User: What surface does this antibody Fv cover on its target, a MafI family immunity protein?

Target: MDWDELNGKLRGVVLEVAHLLLPAEVQDIWEYIDYDEPGLAFETLCTQLHEHDSVVSADTVGRLREVGSAMDLEPRQWQILRVSN

Starting design: VH: DVQLQESGPSLVKPSQTLSLTCSVTGDFYRNTNWSWIRKFPGNRLEYMGYVDPLGETNYNPSLKSRISITRDTSKNQYYLDLNSVTTEDTATYYCANNALQYWGQGTLVTVSA VL: DIVLTQSPATLSVTPGNSVSLSCRASQSVDDKLHWYQQKSHESPRLLIKFASRSASGIPSRFSGSGSGTDFTLSINSVETEDFGMYFCQQSDNKPYTFGGGTKLEIK

A model of the two together, with the target as the first chain:
């Protein structure tokens, strides 16, 4: 997965779940992406979803797994999220 | 939080390779793109480049033929190699995350015969 | 490369007074302009990101404004710990570039 494809997928999932986060948190995530820090953006996204006790779809977890795995990130970051049916 | 510390020789001879290590402690090593920045005498700062969690890099084009940034995840370390140095490479070298919010203390490297 | 021109090069101020530091970009960088403070023998410290957003833990007397090519860092009621170097940095185009700095010193 090249850099442009990774950033596109990350931005897509952020847009999908932005409503579950505070506006300031979403802004921090966008700033990390814009500053070429997709790993920190991803960590912030997953951490804030978990701290808000957010419920996400299985498809959303699948997209997070794809992005996180492409960056070789720790799987627990998305595996701890609550999943809806 | 995260702490960064540069280490390496303080004196390098012209034409040699300048090699520095950034040691990272704290929570963010695995997720972060790690950067190198240098500050020349006279307060001019230059962004040198970064390495991502997969070991892929983005370099300042002015350095592209001479620079190598690598990482060793098992040691929580990032490295800078700058080849074929001249006295113009004398600077204080900093490691930082790519958002430039966390910086090491800096290490002065002098290039002199 | 995008050139950032900071002015003035040196700014003398009595503590308690307010100052403004200028950064001008050679082309538009939208809002992707950031401000750093560097005191003697210290590393740079991020103050303002994306033209106007305060970094975590930064005193409210620091504020930023501007967009495109003209940017300002304002320090309301300068304190003695504020003396040092101030740099702007752009992240709109690679390579990232820094301004030449403004030295803030006691009058």
């Amino acid at each position: 997965m090249d850099w442009d494809e990774l950033n596109g997928k990350l931005r897509g999932v952020v847009l999908e779940v932005a409503h579950l986060l505070l506006p300031a948190e979403v802004q921090d995530i966008w700033e990390y992406i814009d500053y070429d820090e997709p790993g920190l953006a991803f960590e912030t996204l997953c951490t804030q979803l978990h701290e808000h006790d957010s419920v996400v779809s299985a498809d959303t977890v699948g997209r997070l797994r794809e992005v996180g795995s492409a960056m070789d990130l720790e799987p627990r970051q998305w595996q701890i999220l609550r999943v809806s049916n | 939080d995260v702490q960064l510390q540069e280490s390496g020789p303080s004196l390098v001879k012209p034409s040699q390779t300048l090699s520095l290590t950034c040691s990272v402690t704290g929570d963010f090593y695995r997720n972060t793109n790690w950067s190198w920045i240098r500050k020349f005498p006279g307060n001019r700062l230059e962004y040198m480049g970064y390495v991502d969690p997969l070991g892929e890099t983005n370099y300042n084009p002015s350095l592209k033929s001479r620079i190598s940034i690598t990482r060793d995840t098992s040691k929580n370390q990032y490295y800078l190699d700058l080849n074929s140095v001249t006295t113009e490479d004398t600077a204080t070298y900093y490691c930082a995350n790519n958002a430039l919010q966390y910086w090491g203390q800096g290490t002065l490297v002098t290039v002199s015969a | 490369d995008i050139v950032l021109t900071q002015s003035p090069a040196t700014l003398s101020v009595t503590p308690g007074n307010s100052v403004s530091l200028s950064c001008r970009a050679s082309q538009s960088v939208d809002d992707k302009l950031h401000w750093y403070q560097q005191k003697s023998h210290e590393s740079p410290r991020l103050l303002i990101k994306f033209a106007s957003r305060s970094a975590s833990g930064i005193p409210s007397r620091f504020s930023g404004s501007g967009s495109g090519t003209d940017f300002t860092l304002s320090i309301n009621s300068v304190e003695t710990e504020d003396f040092g170097m101030y740099f702007c940095q752009q992240s709109d185009n690679k390579p990232y570039t820094f301004g030449g700095g403004t030295k803030l010193e006691i009058k």

Advisor: It covers an acidic stretch from Asp28 to Glu43, where the loop residues Asp36 and Glu37 lie between helices bearing Tyr35 and Leu40, and it reaches Trp3 and Met71. All structures and binding outcomes here are computed, not measured. H: and L: mark the antibody's heavy and light chains, each numbered sequentially; unprefixed residues are the target's.

User: In CDR-L2, L:Arg53 lies against Gln27 and forms salt bridges with Asp28 and Glu31. What does L:R53Y do?

Advisor: The modelled interaction gets weaker. No reliable pose emerges, so any explanation is tentative, but a bulky neutral ring may suit this acidic patch poorly.

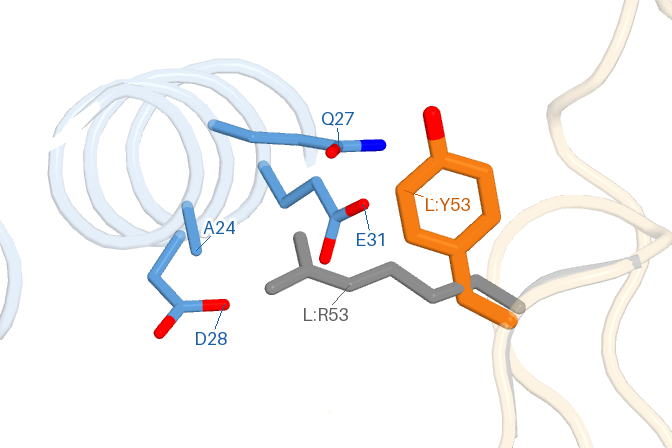
L:R53Y overlaid on the earlier pose near Gln27, Asp28 and Glu31, with the old side chain gray, the new one orange and target residues blue. Dashes in these pictures mark polar contacts in a single prediction; the text counts only contacts that most of the models share.

User: H:Asn98 in CDR-H3 hydrogen-bonds to Glu37 and the Tyr35 backbone. What about H:N98P?

Advisor: It is predicted to strengthen binding greatly, making this the best design so far. Proline rests against Tyr35, while H:Thr32 and H:Tyr50 gain hydrogen bonds to Glu37 and Asp36. Stiffening the loop may help, outweighing the loss of H:Phe28's contact with Leu40 and H:Arg30's salt bridge with Glu74.

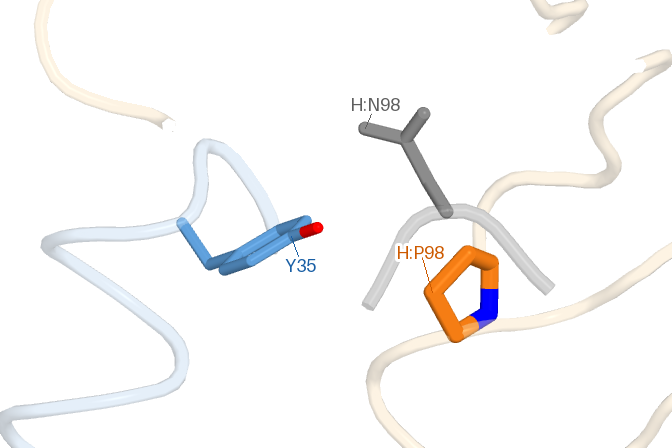
H:N98P beside Tyr35, with the old binder overlaid on the new pose.

User: H:Arg30 in CDR-H1 now touches Leu40. How does H:R30L fare?

Advisor: This design is less likely to bind, by the model. Leucine finds no lasting contact, perhaps lacking arginine's reach and its attraction to an acidic surface.

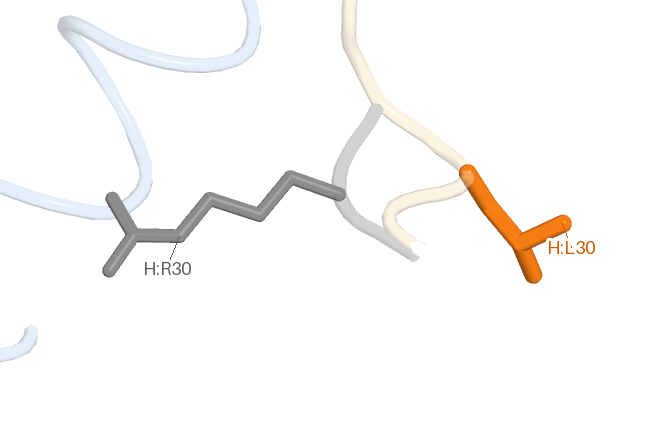
H:R30L, with no target residue near enough to draw.

User: H:Asn33 in CDR-H1 hydrogen-bonds to Glu37 and the Asp36 backbone, and H:Ala99 in CDR-H3 touches Tyr32 and Glu37. What happens with H:N33T/H:A99L?

Advisor: The pair is predicted to weaken binding. Threonine holds Glu37 but drops the Asp36 bond, leucine trades Glu37 for Tyr35, and H:Thr32 loses its bond to Glu37. A disturbed hydrogen-bond network could be responsible, though neither mutation is isolated.

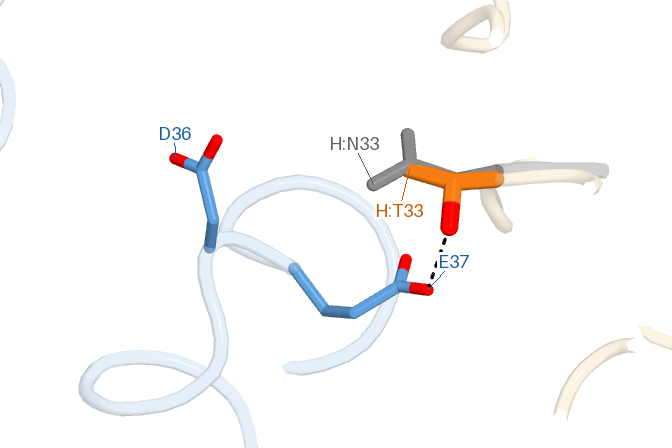
H:N33T beside Asp36 and Glu37.

User: And H:N33M alone, replacing that same partner of Asp36 and Glu37?

Advisor: The modelled interaction gets much weaker. Methionine still touches Glu37 and bonds to it through the backbone, but the other hydrogen bonds vanish, as do several light-chain contacts. Both replacements lose the bond to Asp36, suggesting that asparagine's short amide fits this loop especially well.

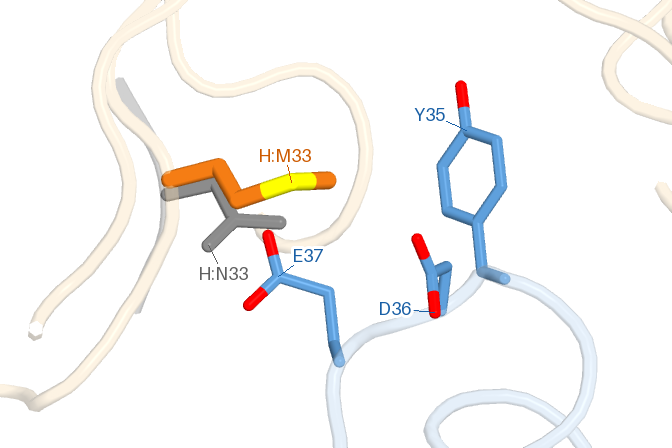
H:N33M beside Tyr35, Asp36 and Glu37.

User: H:Ala99 sits against Tyr32 and Glu37, and L:Lys94 in CDR-L3 forms a salt bridge with Asp36. What about H:A99W/L:K94R?

Advisor: By the model, this design is far less likely to bind. Arginine keeps the salt bridge but packs less closely, and tryptophan, like leucine, swaps Glu37 for Tyr35. Crowding at H:99 is plausible, although either mutation could be the cause.

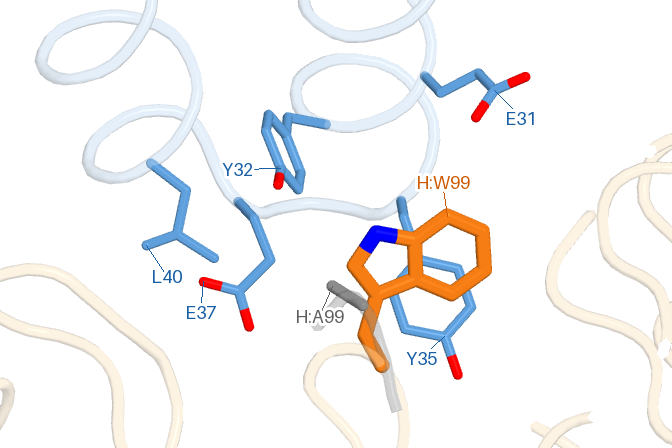
H:A99W among Tyr32, Tyr35, Glu37 and Leu40.

User: Neither H:Tyr29 in CDR-H1 nor H:Asp52 in CDR-H2 has a stable contact at this point. What does H:Y29K/H:D52N do?

Advisor: It is predicted to strengthen binding and becomes the best design so far. Asparagine meets Trp3, as do H:Pro53 and H:Leu54, while lysine has no consistent partner. Both mutations make the binder more positive, which may suit the acidic target, but their shares cannot be separated.

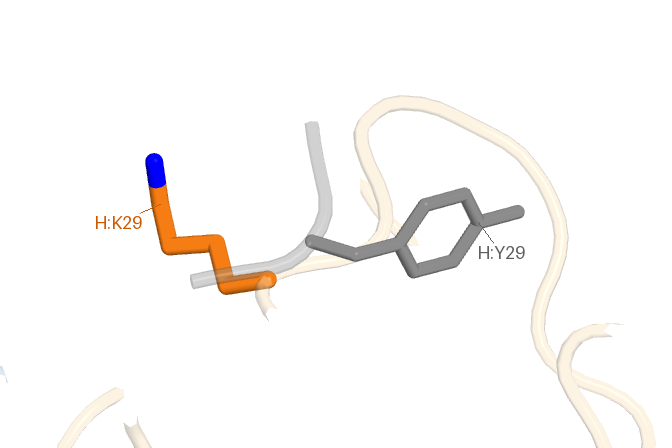
H:Y29K, with no target residue within drawing range.

User: L:Tyr96 in CDR-L3 leans against Tyr35. What about L:Y96V?

Advisor: The modelled interaction gets weaker. Valine makes no lasting contact, and L:Gln89 loses its hydrogen bond to Tyr35. The larger ring probably helps shape the pocket around that residue.

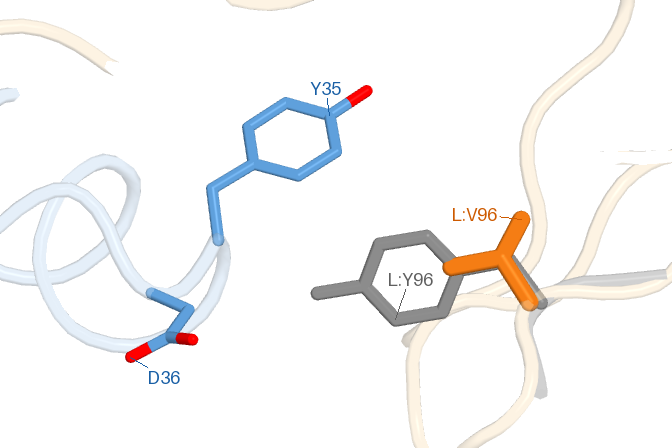
L:Y96V near Tyr35 and Asp36.

User: The framework residue L:Lys49 forms a salt bridge with Glu31. How does L:K49V fare?

Advisor: It is predicted to weaken binding. Short, uncharged valine loses touch with the target, and the missing salt bridge seems to outweigh a new contact between H:Lys29 and Leu40.

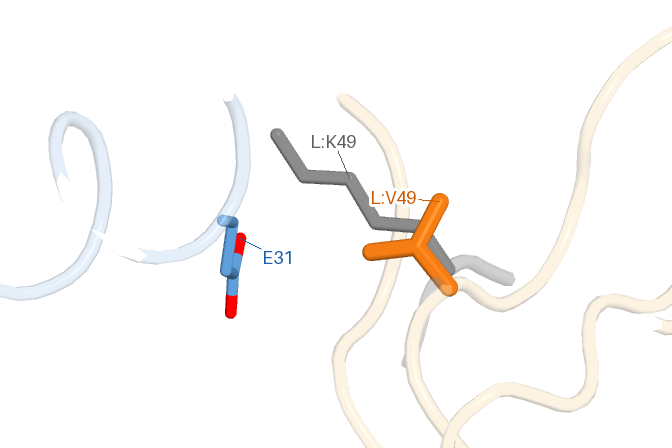
L:K49V near Glu31.

User: And L:K49R, at the same partner of Glu31?

Advisor: Predicted binding is about the same, so lysine stays. Arginine pairs with both Asp28 and Glu31. A long positive side chain appears to be what matters, with the extra bridge adding little.

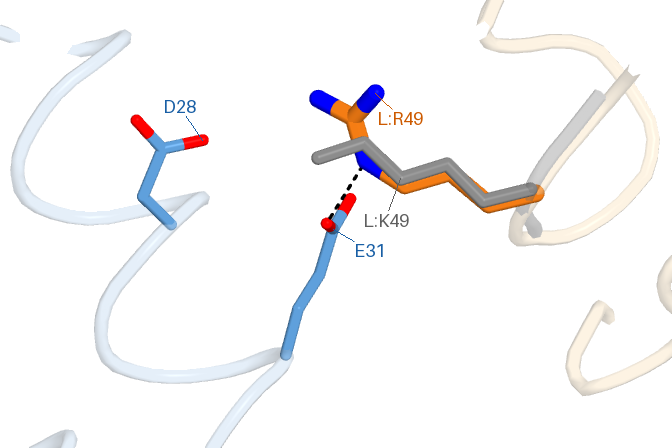
L:K49R beside Asp28 and Glu31.

User: H:Leu54 in CDR-H2 touches Trp3 and Met71, and L:Tyr96 touches Tyr35. What happens with H:L54I/L:Y96N?

Advisor: The model makes this design less likely to bind. Isoleucine keeps both contacts, but asparagine holds none. Tyr35 loses H:Pro98 and L:Gln89, meeting L:His34 and L:Phe50 instead. The resemblance to L:Y96V points toward the missing ring, without clearing isoleucine.

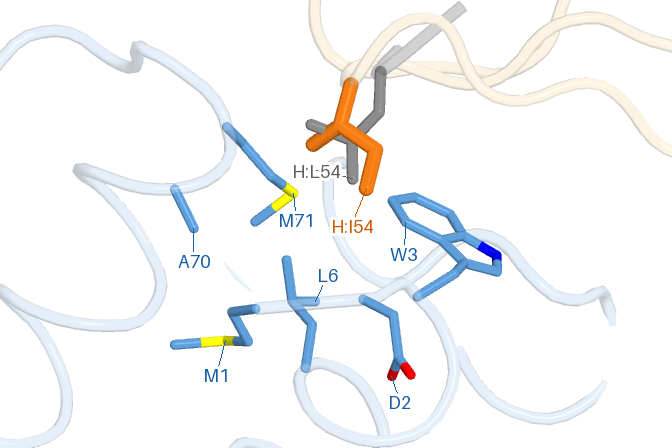
H:L54I near Trp3, Leu6, Ala70 and Met71.

User: L:Phe50 in CDR-L2 lies across Glu31 and Asp34. What about L:F50I?

Advisor: The modelled interaction barely changes, and phenylalanine stays. Isoleucine touches only Glu31, but L:Lys32 gains a salt bridge with Asp34, which may compensate.

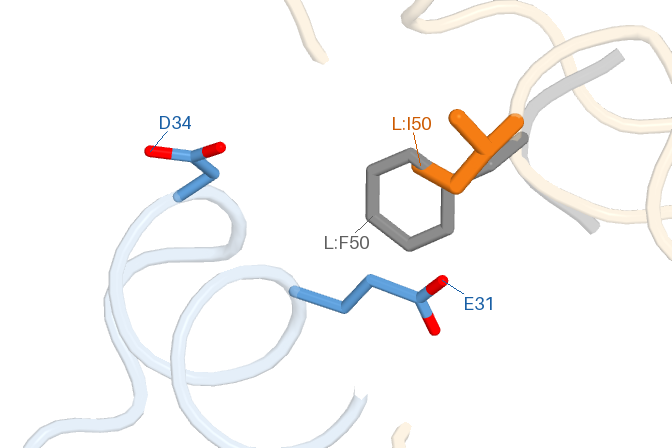
L:F50I beside Glu31 and Asp34.

User: L:Arg53 pairs with Asp28 and Glu31, and L:Lys94 with Asp36. What does L:R53N/L:K94H do?

Advisor: Predicted binding holds roughly level, and the pair is not kept. Asparagine hydrogen-bonds to Glu31, histidine only grazes Asp36, and L:Tyr96 gains a bond to the Tyr35 backbone. These salt bridges thus seem replaceable by polar contacts, so lost charge alone may not explain the L:R53Y result.

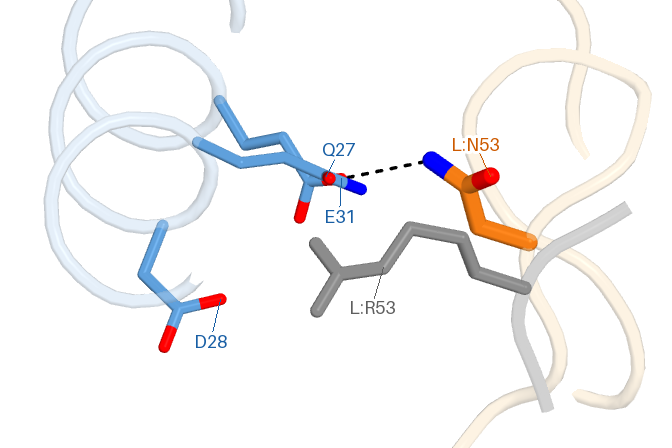
L:R53N near Gln27, Asp28 and Glu31.

User: H:Asn31 in CDR-H1 hydrogen-bonds to Glu43 and the backbones of Gly39 and Leu40. How does H:N31T fare?

Advisor: This mutation is predicted to weaken binding. Threonine keeps the Leu40 and Glu43 bonds and touches Leu73, but loses Gly39, possibly because its hydroxyl cannot reach as far as the amide.

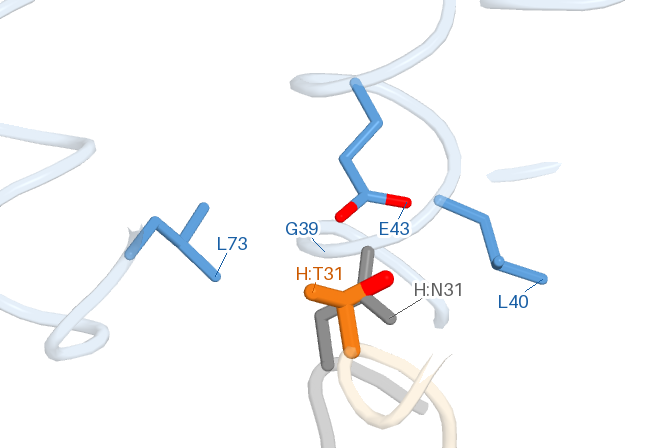
H:N31T among Gly39, Leu40, Glu43 and Leu73.

User: H:Asn52 rests against Trp3. What about H:N52P?

Advisor: The modelled interaction gets stronger, and this becomes the best design so far. Proline has no steady partner. H:Lys29 gains Leu40, while the contacts of H:Pro53 with Trp3 and L:Tyr96 with Tyr35 fade. The contacts do not explain the gain; a more rigid CDR-H2 is one possibility.

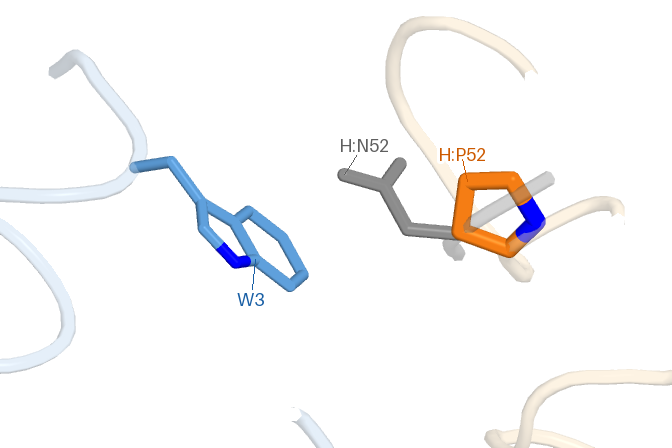
H:N52P near Trp3.

User: Its neighbor H:Pro53 now has no stable contact. What does H:P53L do?

Advisor: It is predicted to weaken binding sharply. Leucine just brushes Gly39 and Met71, while H:Asn33 loses a hydrogen bond to Glu37, H:Pro98 leaves Tyr35 and H:Ala99 leaves Tyr32. Proline may hold a loop shape on which the wider interface depends.

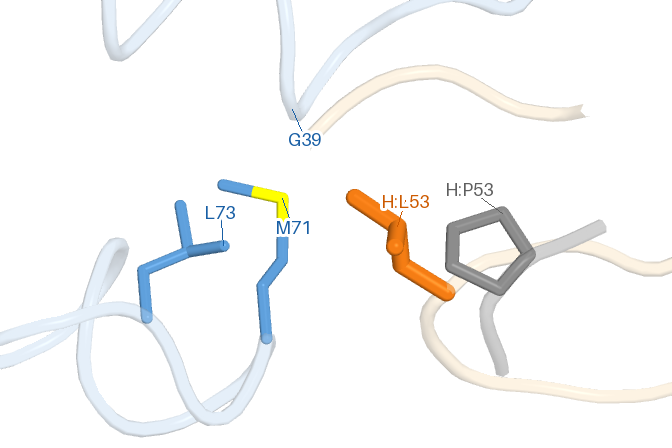
H:P53L near Gly39, Met71 and Leu73.

User: Which design is best overall?

Advisor: The one carrying H:Y29K/H:D52P/H:N98P, with the light chain unchanged. Its interface is confidently modelled, and it is predicted to bind far more strongly than the start.

Final design: VH: DVQLQESGPSLVKPSQTLSLTCSVTGDFKRNTNWSWIRKFPGNRLEYMGYVPPLGETNYNPSLKSRISITRDTSKNQYYLDLNSVTTEDTATYYCANPALQYWGQGTLVTVSA VL: DIVLTQSPATLSVTPGNSVSLSCRASQSVDDKLHWYQQKSHESPRLLIKFASRSASGIPSRFSGSGSGTDFTLSINSVETEDFGMYFCQQSDNKPYTFGGGTKLEIK

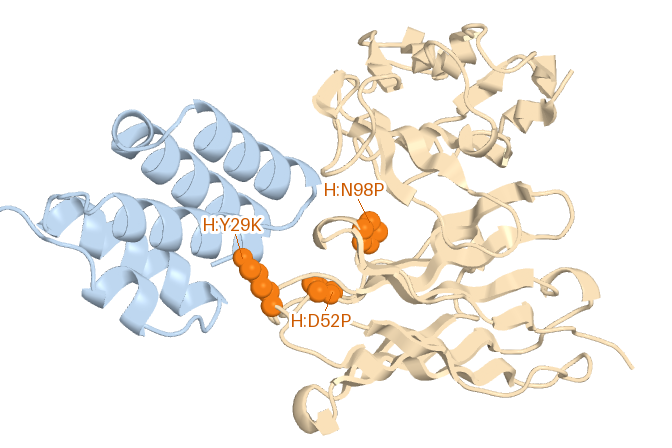
The final complex, with the target pale blue, the binder pale orange and side chains that differ from the start as orange spheres.

User: What does this target want from a binder?

Advisor: The predictions favor polar partners for the Asp36–Glu37 loop, chiefly H:Asn33, supported by H:Thr32 and H:Tyr50. Around Tyr35 they favor proline at H:98, a hydrogen bond from L:Gln89 and the ring of L:Tyr96, even though that ring's direct contact does not persist. Alanine seems safest at H:99, although larger residues appear only in paired mutations.

Glu31 is best met by lysine or arginine at L:49, while L:50, L:53 and L:94 allow some variation. Near Leu40, the predictions favor H:Arg30 and H:Asn31, with H:Lys29 kept as part of a pair. In CDR-H2 they favor prolines at H:52 and H:53, with H:Leu54 against Met71.

They argue against putting hydrophobic residues at H:30, H:33 or L:49, tyrosine at L:53 or leucine at H:53, and against shrinking L:Tyr96.